The target, a LytTR-type HTH domain-containing protein from Emticicia: MKQPKIIQKIPREKKIILMESDNNYTIIHLSDGKKLLSGYNLKFYEDRTDNQSFMRLNRSEMINKTFVKLINLDEFSLTLNNGRRVHISRRRMKAFQAWI

The starting binder, a nanobody: QVQLVETGGGLVQAGGSLRLSCAASGRGSSRLAMAWFRQAPGTEREFVALIQPNGISLYADSVKGRFVISRDNDKNMAYLQMNSLKSEDTAIYYCGASNSGVISYRNYLANMDYWGQGTQVTVSS

Backbone model:
Amino acid sequence: MKQPKIIQKIPREKKIILMESDNNYTIIHLSDGKKLLSGYNLKFYEDRTDNQSFMRLNRSEMINKTFVKLINLDEFSLTLNNGRRVHISRRRMKAFQAWI
Amino acid sequence: QVQLVETGGGLVQAGGSLRLSCAASGRGSSRLAMAWFRQAPGTEREFVALIQPNGISLYADSVKGRFVISRDNDKNMAYLQMNSLKSEDTAIYYCGASNSGVISYRNYLANMDYWGQGTQVTVSS
Repeated sequence: MKQPKIIQKIPREKKIILMESDNNYTIIHLSDGKKLLSGYNLKFYEDRTDNQSFMRLNRSEMINKTFVKLINLDEFSLTLNNGRRVHISRRRMKAFQAWI
Repeated sequence: QVQLVETGGGLVQAGGSLRLSCAASGRGSSRLAMAWFRQAPGTEREFVALIQPNGISLYADSVKGRFVISRDNDKNMAYLQMNSLKSEDTAIYYCGASNSGVISYRNYLANMDYWGQGTQVTVSS
């Protein structure tokens, strides 16, 4: 399934760390610290991304497995390489355990 | 000081099952994250499975669907049920434990504060 042009134009050496919901828009966080704003919502991207690399962990955040740094299962959270702490919702925990 | 003792290793035919046990003792042993690692000759010790005090677990990809880690907090025990064993599962299996609930992803070995002596598992074809 084709990705929007905003994704296709990302240089190959830059990777997506996470995608987060911003109302009806999606903020795409890149490995160089830059952010892109997409007119498509997070569900649109969830349906189009590789499930082995990306997983939606809560209502507002879908993360790239490659950028997971720390996991704190007692606190239902993880920390990404950019320092962002992401909550793992109770509904998503079993899927996360199988995926990670 | 925490001590870990593994039991349950042995010889088993491919396709068979074994259950490993790890007994933890000493001050603070009831609050530890517990894990299994394995090491075949000529290789690095590799992560197999981890279980937190709250029962939440993680597995290496190579064992998902075949191995089950569990714990009994009342007895300070961790278990590794190994099913559908393959010859590549042959290794010395080590119990490890960590004081920290925070896990460095892809560096599980460095998280361990305590180690057992290991138990041999040999899978014959």

The site spans the target's strand from Lys69 to Asn72, the neighboring Val68, Leu73, Asp74 and Phe76, and a largely helical stretch from Met93 to Ile100. The nanobody meets it mainly with CDR2 and CDR3. Numbering is sequential along each chain and follows no antibody scheme.

All structures and outcomes here are computed, and none has been measured at the bench. Each mutant is built on the best design so far, called the template, and compared with it.

## Positions 52, 101, 103 and 105

What happens if the binder takes Gln52 to Asn, Gly101 to Lys, Ile103 to Thr and Tyr105 to Ser together? The mutant is predicted to destabilize the complex greatly and is set aside. In the template, Gln52 rests on the target's Leu73, while Ile103 and Tyr105 pair backbones with its strand. Tyr105 also covers the target's Val68, Ile71 and Ile100. The mutant has no reliable placement, and no single change can be blamed.

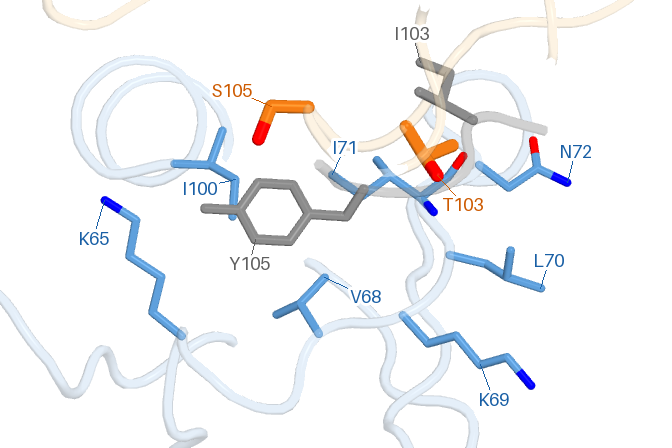
Ile103 to Thr and Tyr105 to Ser, overlaid on the template's pose near Val68, Ile71 and Ile100, with old side chains gray, new ones orange and target residues blue. Only one of the repeated predictions is pictured each time, with dashes for its possible hydrogen bonds; the discussion ignores those that don't recur across predictions.

## Positions 52 and 105

How about Gln52 to Arg with Tyr105 to Gln? Again the pair is predicted to destabilize the complex severely, and the template stays. Both original residues lie against hydrophobic target side chains, which a charge or an amide would probably cover poorly. With no dependable pose, their effects cannot be separated.

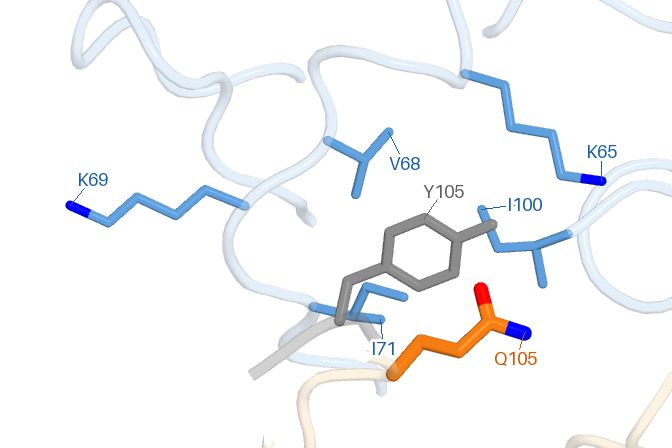
Tyr105 to Gln, overlaid on the template's pose beside the target's Val68, Ile71 and Ile100.

## Position 105

What does Tyr105 to Arg do alone? This one change is predicted to destabilize the complex greatly, so it is dropped. No convincing pose remains. The likely reason is that a flexible cation replaces a ring suited to the target's Val68, Ile71 and Ile100, in a region already carrying its Lys65 and Lys69.

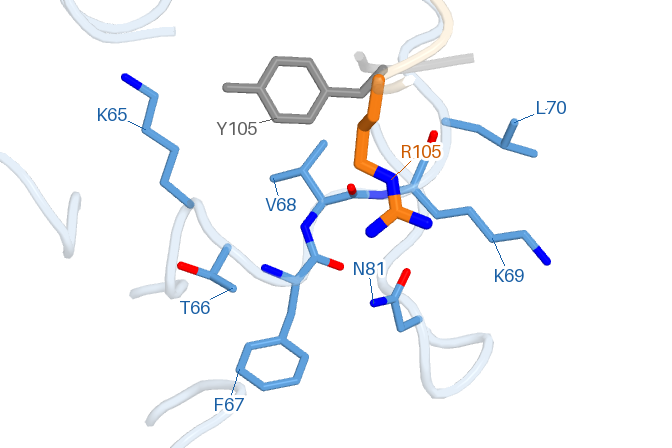
Tyr105 to Arg, overlaid on the template's pose near the target's Lys65, Val68 and Lys69.

## Position 52

And Gln52 to Tyr, in CDR2? It is predicted to stabilize the complex, and this mutant becomes the template. Glutamine packed only against the target's Leu73. Tyrosine lies along Asn72, Leu73 and Asp74 and hydrogen-bonds to the backbone of Ile71. A broad ring with a polar tip seems well matched to this mixed surface.

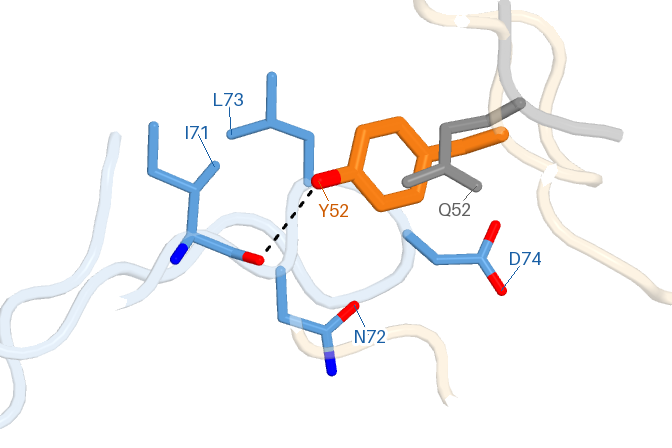
Gln52 to Tyr, with the target's Ile71, Asn72, Leu73 and Asp74.

## Position 101

Does Gly101 to Ser, in CDR3, make a difference? The change is predicted to stabilize the complex and is carried forward. Glycine grazed the target's Ile71 and Asn72, and serine adds only a light touch on Asp74. That hardly explains the gain, though serine may restrict the loop's flexibility.

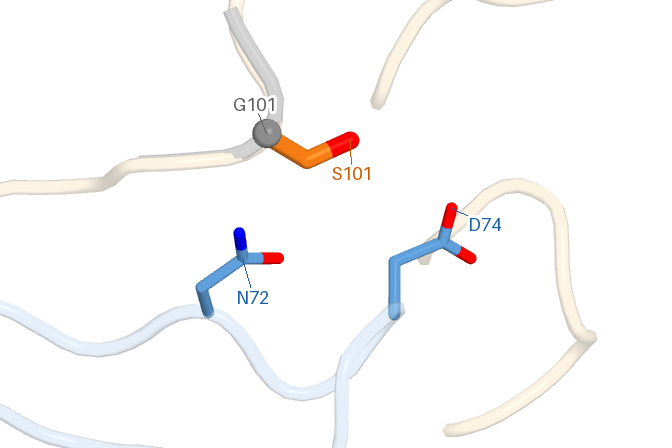
Gly101 to Ser, beside the target's Asn72 and Asp74.

## Position 54

What follows from Asn54 to Ile? A large loss: it is predicted to destabilize the complex, and the template keeps Asn54. The asparagine hydrogen-bonds to the backbone of the target's Leu73 and Asp74, whereas the mutant finds no trustworthy pose. Isoleucine has no polar side-chain atoms, so it probably leaves those backbone groups unsatisfied.

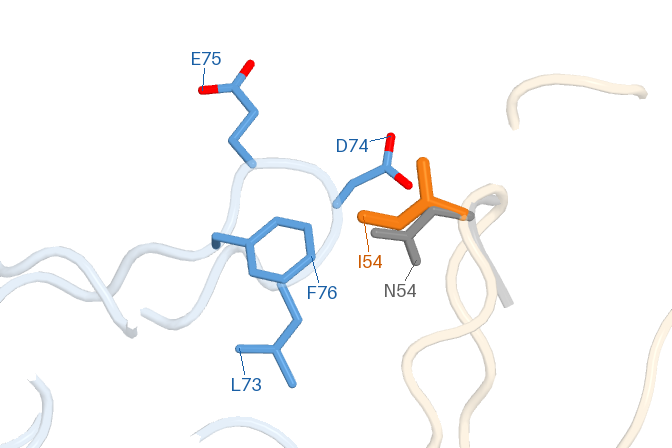
Asn54 to Ile, overlaid on the template's pose by the target's Leu73, Asp74 and Phe76.

## Position 105 again

How does Tyr105 to Leu fare? It is predicted to destabilize the complex, and tyrosine stays. Leucine still packs against the target's Val68, Ile71 and Ile100 and keeps the backbone bond with Lys69, while the binder's Asn54 gains a hydrogen bond to Asp74. The contacts show no clear cause, but the smaller side chain may cover the patch less fully.

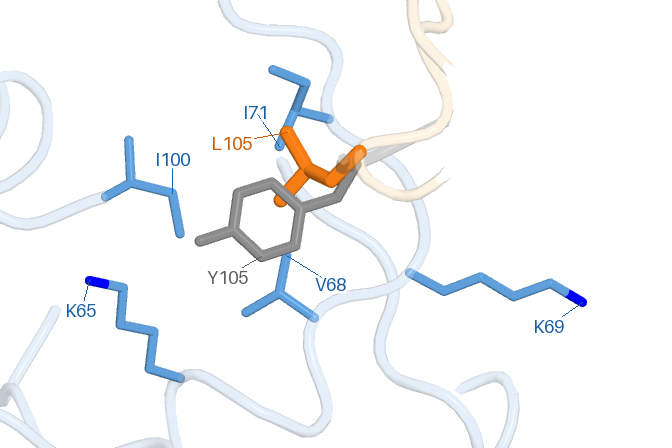
Tyr105 to Leu, with the target's Val68, Lys69, Ile71 and Ile100.

## Positions 53 and 56

What about Pro53 to Lys with Ile56 to Met? Predicted stability is about the same, so neither is kept. Lysine only brushes the target's Asp74, where proline packed. Methionine holds the target's Leu73 and Phe76 but trades Met93 and Gln97 for Phe96. The binder's Tyr52 swaps its hydrogen bond to Ile71 for one to Asp74, and overall the gains and losses appear to cancel.

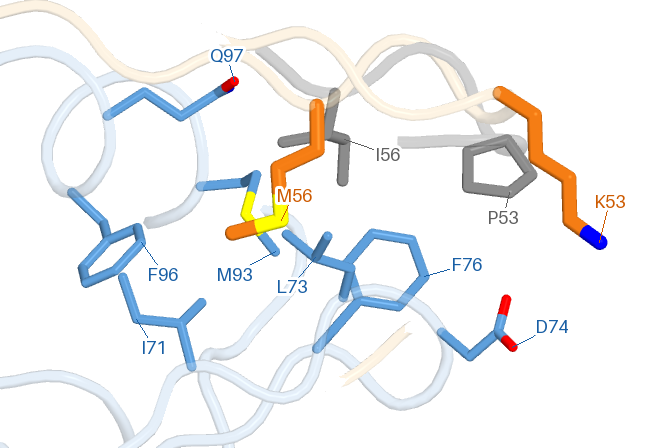
Pro53 to Lys and Ile56 to Met, with the target's Leu73, Asp74, Phe76 and Phe96.

## Position 101 again

What would Ser101 to Arg do? The mutant is predicted to destabilize the complex and is not retained. Serine sat lightly against the target's Ile71, Asn72 and Asp74. Arginine forms no salt bridge with that aspartate and instead packs on the target's Ile100, elsewhere in the site. Perhaps the original space is too tight for it.

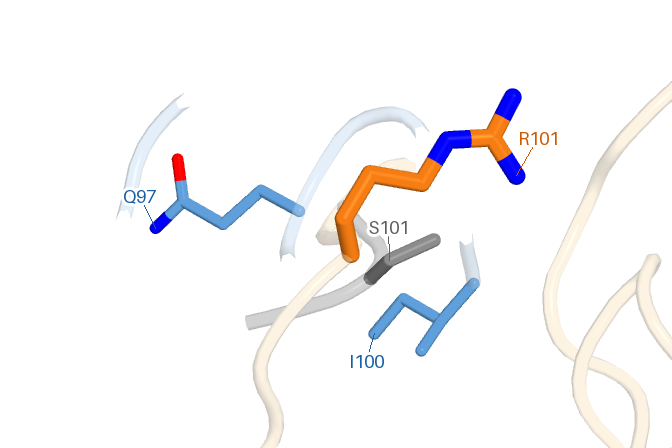
Ser101 to Arg, with the old binder overlaid on the new pose near the target's Gln97 and Ile100.

## Positions 56 and 102

Where do Ile56 to Leu and Val102 to Thr lead? Together they are predicted to stabilize the complex, and both enter the template. Leu56 keeps the target's Leu73, Phe76 and Met93 while letting go of Gln97. Thr102 still packs on the target's Leu70 and now hydrogen-bonds to Asn72, which valine could only lean on. The binder's Tyr52 and Leu58 also gain packing on Ile71. The new bond is a plausible contributor, but neither change is tested alone.

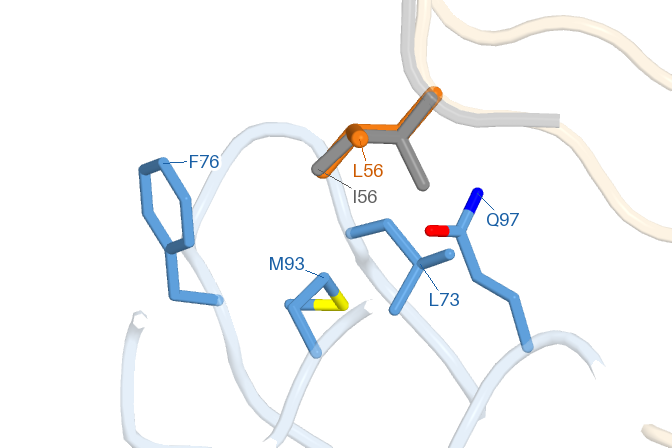
Ile56 to Leu, with the target's Leu73, Phe76, Met93 and Gln97.

## Positions 54 and 104

What comes of Asn54 to Lys with Ser104 to Leu? These are predicted to destabilize the complex, and both are discarded. The nanobody sits differently. Position 54 leaves the target's Leu73 and Asp74 for Lys65, Trp99 and Ile100, and position 104, formerly skimming Lys69 and Leu70, lands on Leu73. Losing the asparagine's bonds may release the original pose, although the leucine could share responsibility.

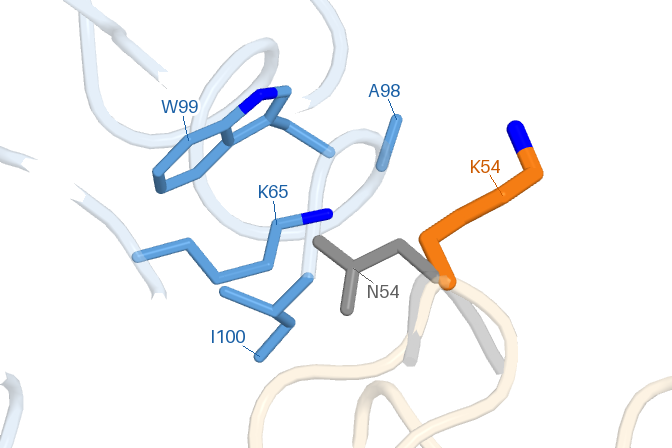
Asn54 to Lys, with the old binder overlaid on the new pose by the target's Lys65, Trp99 and Ile100.

## Position 53

Does Pro53 to Ser matter? It is predicted to leave stability essentially unchanged, and the template stands. Where proline packed on the target's Asp74, serine hydrogen-bonds to it through both backbone and side chain, and the binder's Ser101 gains a bond to Asn72. However, the binder's Arg31 loses its salt bridge to Asp74, which may offset these additions.

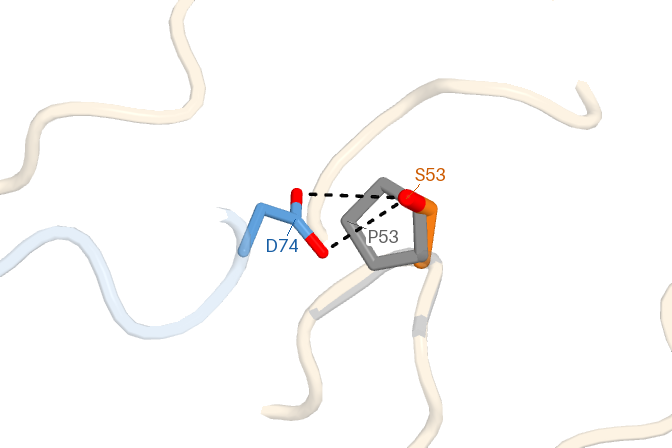
Pro53 to Ser, beside the target's Asp74.

## Position 57

And Ser57 to Ala? The complex is predicted to be about as stable as before, so serine remains. This residue bonds to the target's Gln97 through its backbone, which alanine does equally well. The hydroxyl appears dispensable.

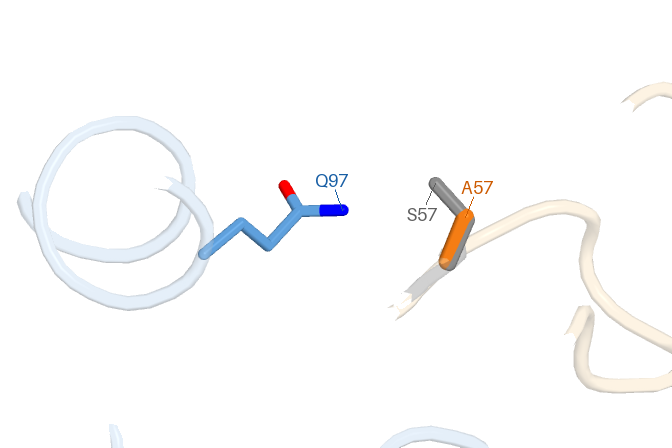
Ser57 to Ala, beside the target's Gln97.

## Positions 33, 53, 104 and 106

What if Ala33 to Val, Pro53 to Ser, Ser104 to Arg and Arg106 to Pro come together? The combination is predicted to stabilize the complex, and all four are adopted. Val33, in CDR1, makes no lasting target contact. Ser53 again bonds to the target's Asp74 as the binder's Arg31 salt bridge goes. Arg104 packs on the target's Leu70, which serine scarcely reached, and Pro106 removes a positive charge from beside its Lys65. Since Ser53 alone was neutral, better packing and less repulsion are plausible explanations, though neither is isolated.

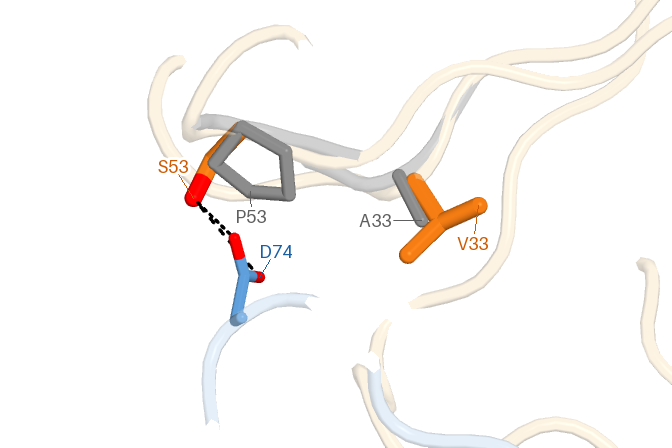
Pro53 to Ser and Ala33 to Val, shown with the target's Asp74.

## Position 108

What is the effect of Tyr108 to Lys? It is predicted to destabilize the complex, so the template keeps its tyrosine. That ring only grazes the target's Ile71, and lysine makes no steady contact. Yet the binder's Ser53 loses its backbone bond to Asp74, and its Arg104 comes off Leu70. Tyr108 may therefore help position other residues.

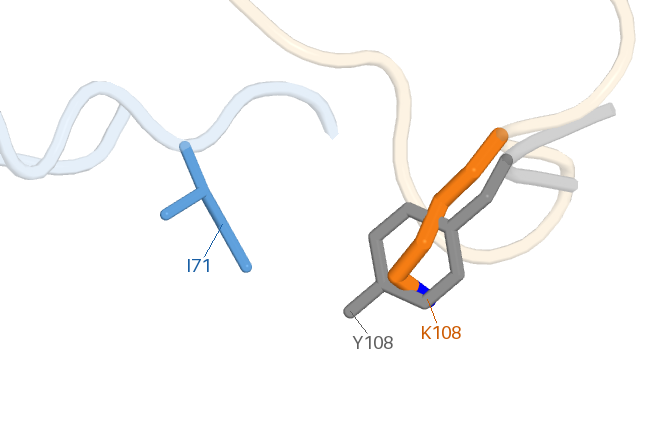
Tyr108 to Lys, near the target's Ile71.

## Position 98

How about the binder's Ser98 to Ala? No appreciable shift in stability is predicted, and the change is left out. Neither residue holds a contact with the target, and CDR3 seems to tolerate losing this hydroxyl.

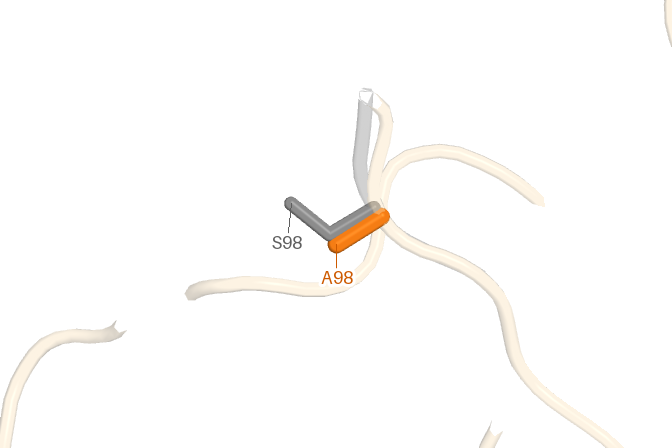
The binder's Ser98 to Ala, with no target residue close enough to draw.

## Positions 56, 103, 105 and 108

What do Leu56 to Ile, Ile103 to Phe, Tyr105 to Phe and Tyr108 to Phe do jointly? They are predicted to destabilize the complex greatly, and none is kept. Ile56 regains the target's Gln97, Phe103 and Phe105 preserve the strand pairing, and Phe105 still covers its hydrophobic patch. Phe108 loses a faint contact with Ile71. More strikingly, the binder's unchanged Tyr52 comes away from Ile71 and Asn72 and bonds to the Leu73 backbone instead. That displacement may be costly, but its cause cannot be assigned.

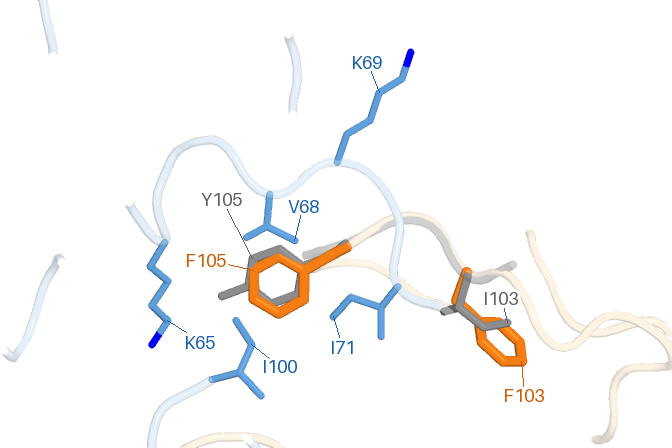
Tyr105 to Phe and Ile103 to Phe, with the target's Val68, Lys69, Ile71 and Ile100.

## Positions 52 and 102

What happens with Tyr52 to His and Thr102 to Met? This mutant is predicted to destabilize the complex, leaving the template in place. Histidine touches the target's Leu73 and bonds to Asp74 but no longer reaches Ile71 or Asn72. Methionine packs on Leu70 and Asn72 without threonine's hydrogen bond. The binder's Ser53 and Asn54 also lose bonds to Asp74, and new contacts from its Val33, Leu56 and Ser101 apparently fail to compensate.

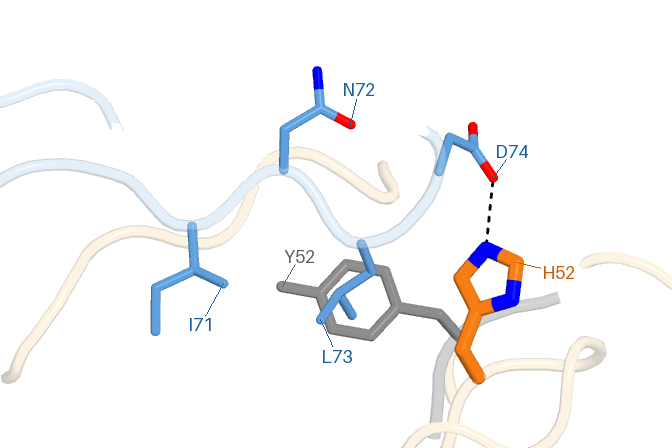
Tyr52 to His, with the target's Ile71, Asn72, Leu73 and Asp74.

## Positions 101, 103, 104 and 108

And Ser101 to Val, Ile103 to Asn, Arg104 to His and Tyr108 to Ile? The set is predicted to destabilize the complex sharply and is rejected. Val101 stays against the target's Asp74 but lacks serine's hydrogen bond to Asn72. Asn103 keeps the backbone pairing with Ile71, His104 still rests on Leu70, and Ile108 has no steady contact. The binder's Tyr52 again loses packing on Ile71 and Asn72, suggesting that CDR3 helps seat CDR2, though no one change is shown to be responsible.

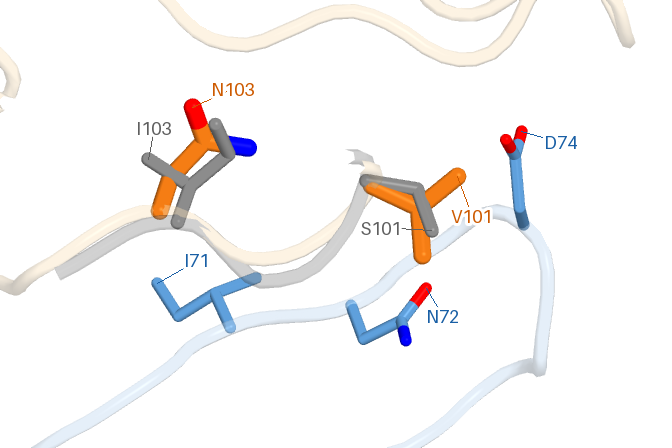
Ser101 to Val and Ile103 to Asn, with the target's Ile71, Asn72 and Asp74.

## What the target wants

The best design carries Val33, Tyr52, Ser53, Leu56, Ser101, Thr102, Arg104 and Pro106. It is predicted to form a far more stable complex than the starting nanobody, with a confidently modelled interface.

Its sequence: QVQLVETGGGLVQAGGSLRLSCAASGRGSSRLVMAWFRQAPGTEREFVALIYSNGLSLYADSVKGRFVISRDNDKNMAYLQMNSLKSEDTAIYYCGASNSSTIRYPNYLANMDYWGQGTQVTVSS

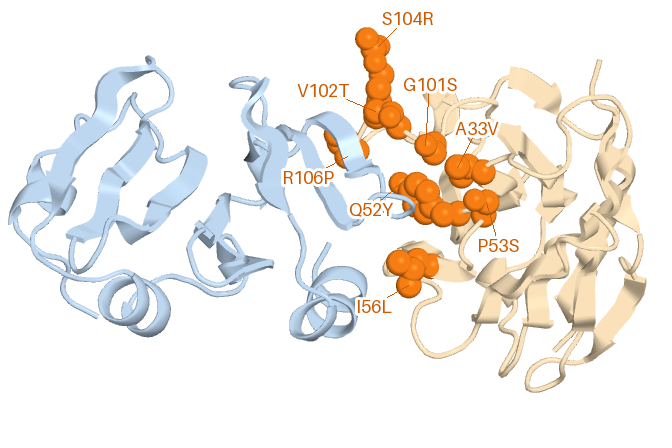
The final complex, with the target pale blue, the binder pale orange and side chains that differ from the start as orange spheres.

In CDR3, the predictions favor a backbone that pairs with the target's Ile71 and Lys69 through positions 103 and 105, with tyrosine at 105 covering Val68, Ile71 and Ile100. They favor small hydroxyl-bearing residues at 101 and 102, beside the target's Asn72, and tyrosine at 108 as a likely support. Packing on Leu70 from 104 and an uncharged 106 are favored as part of a combination.

In CDR2, they favor tyrosine at 52 along the target's Ile71 to Asp74, asparagine at 54 for hydrogen bonding, and an aliphatic residue at 56 against Leu73, Phe76 and Met93. The binder's Leu58 adds packing on Ile71, Leu73 and Gln97, and its framework Lys64 bonds to the backbone of the target's Ala98. Binder positions 53, 57 and 98 tolerate the changes tried.

The predictions argue against a charged or smaller residue at 105, replacing Asn54, arginine at 101, lysine at 108, and combinations that pull Tyr52 off the target's strand.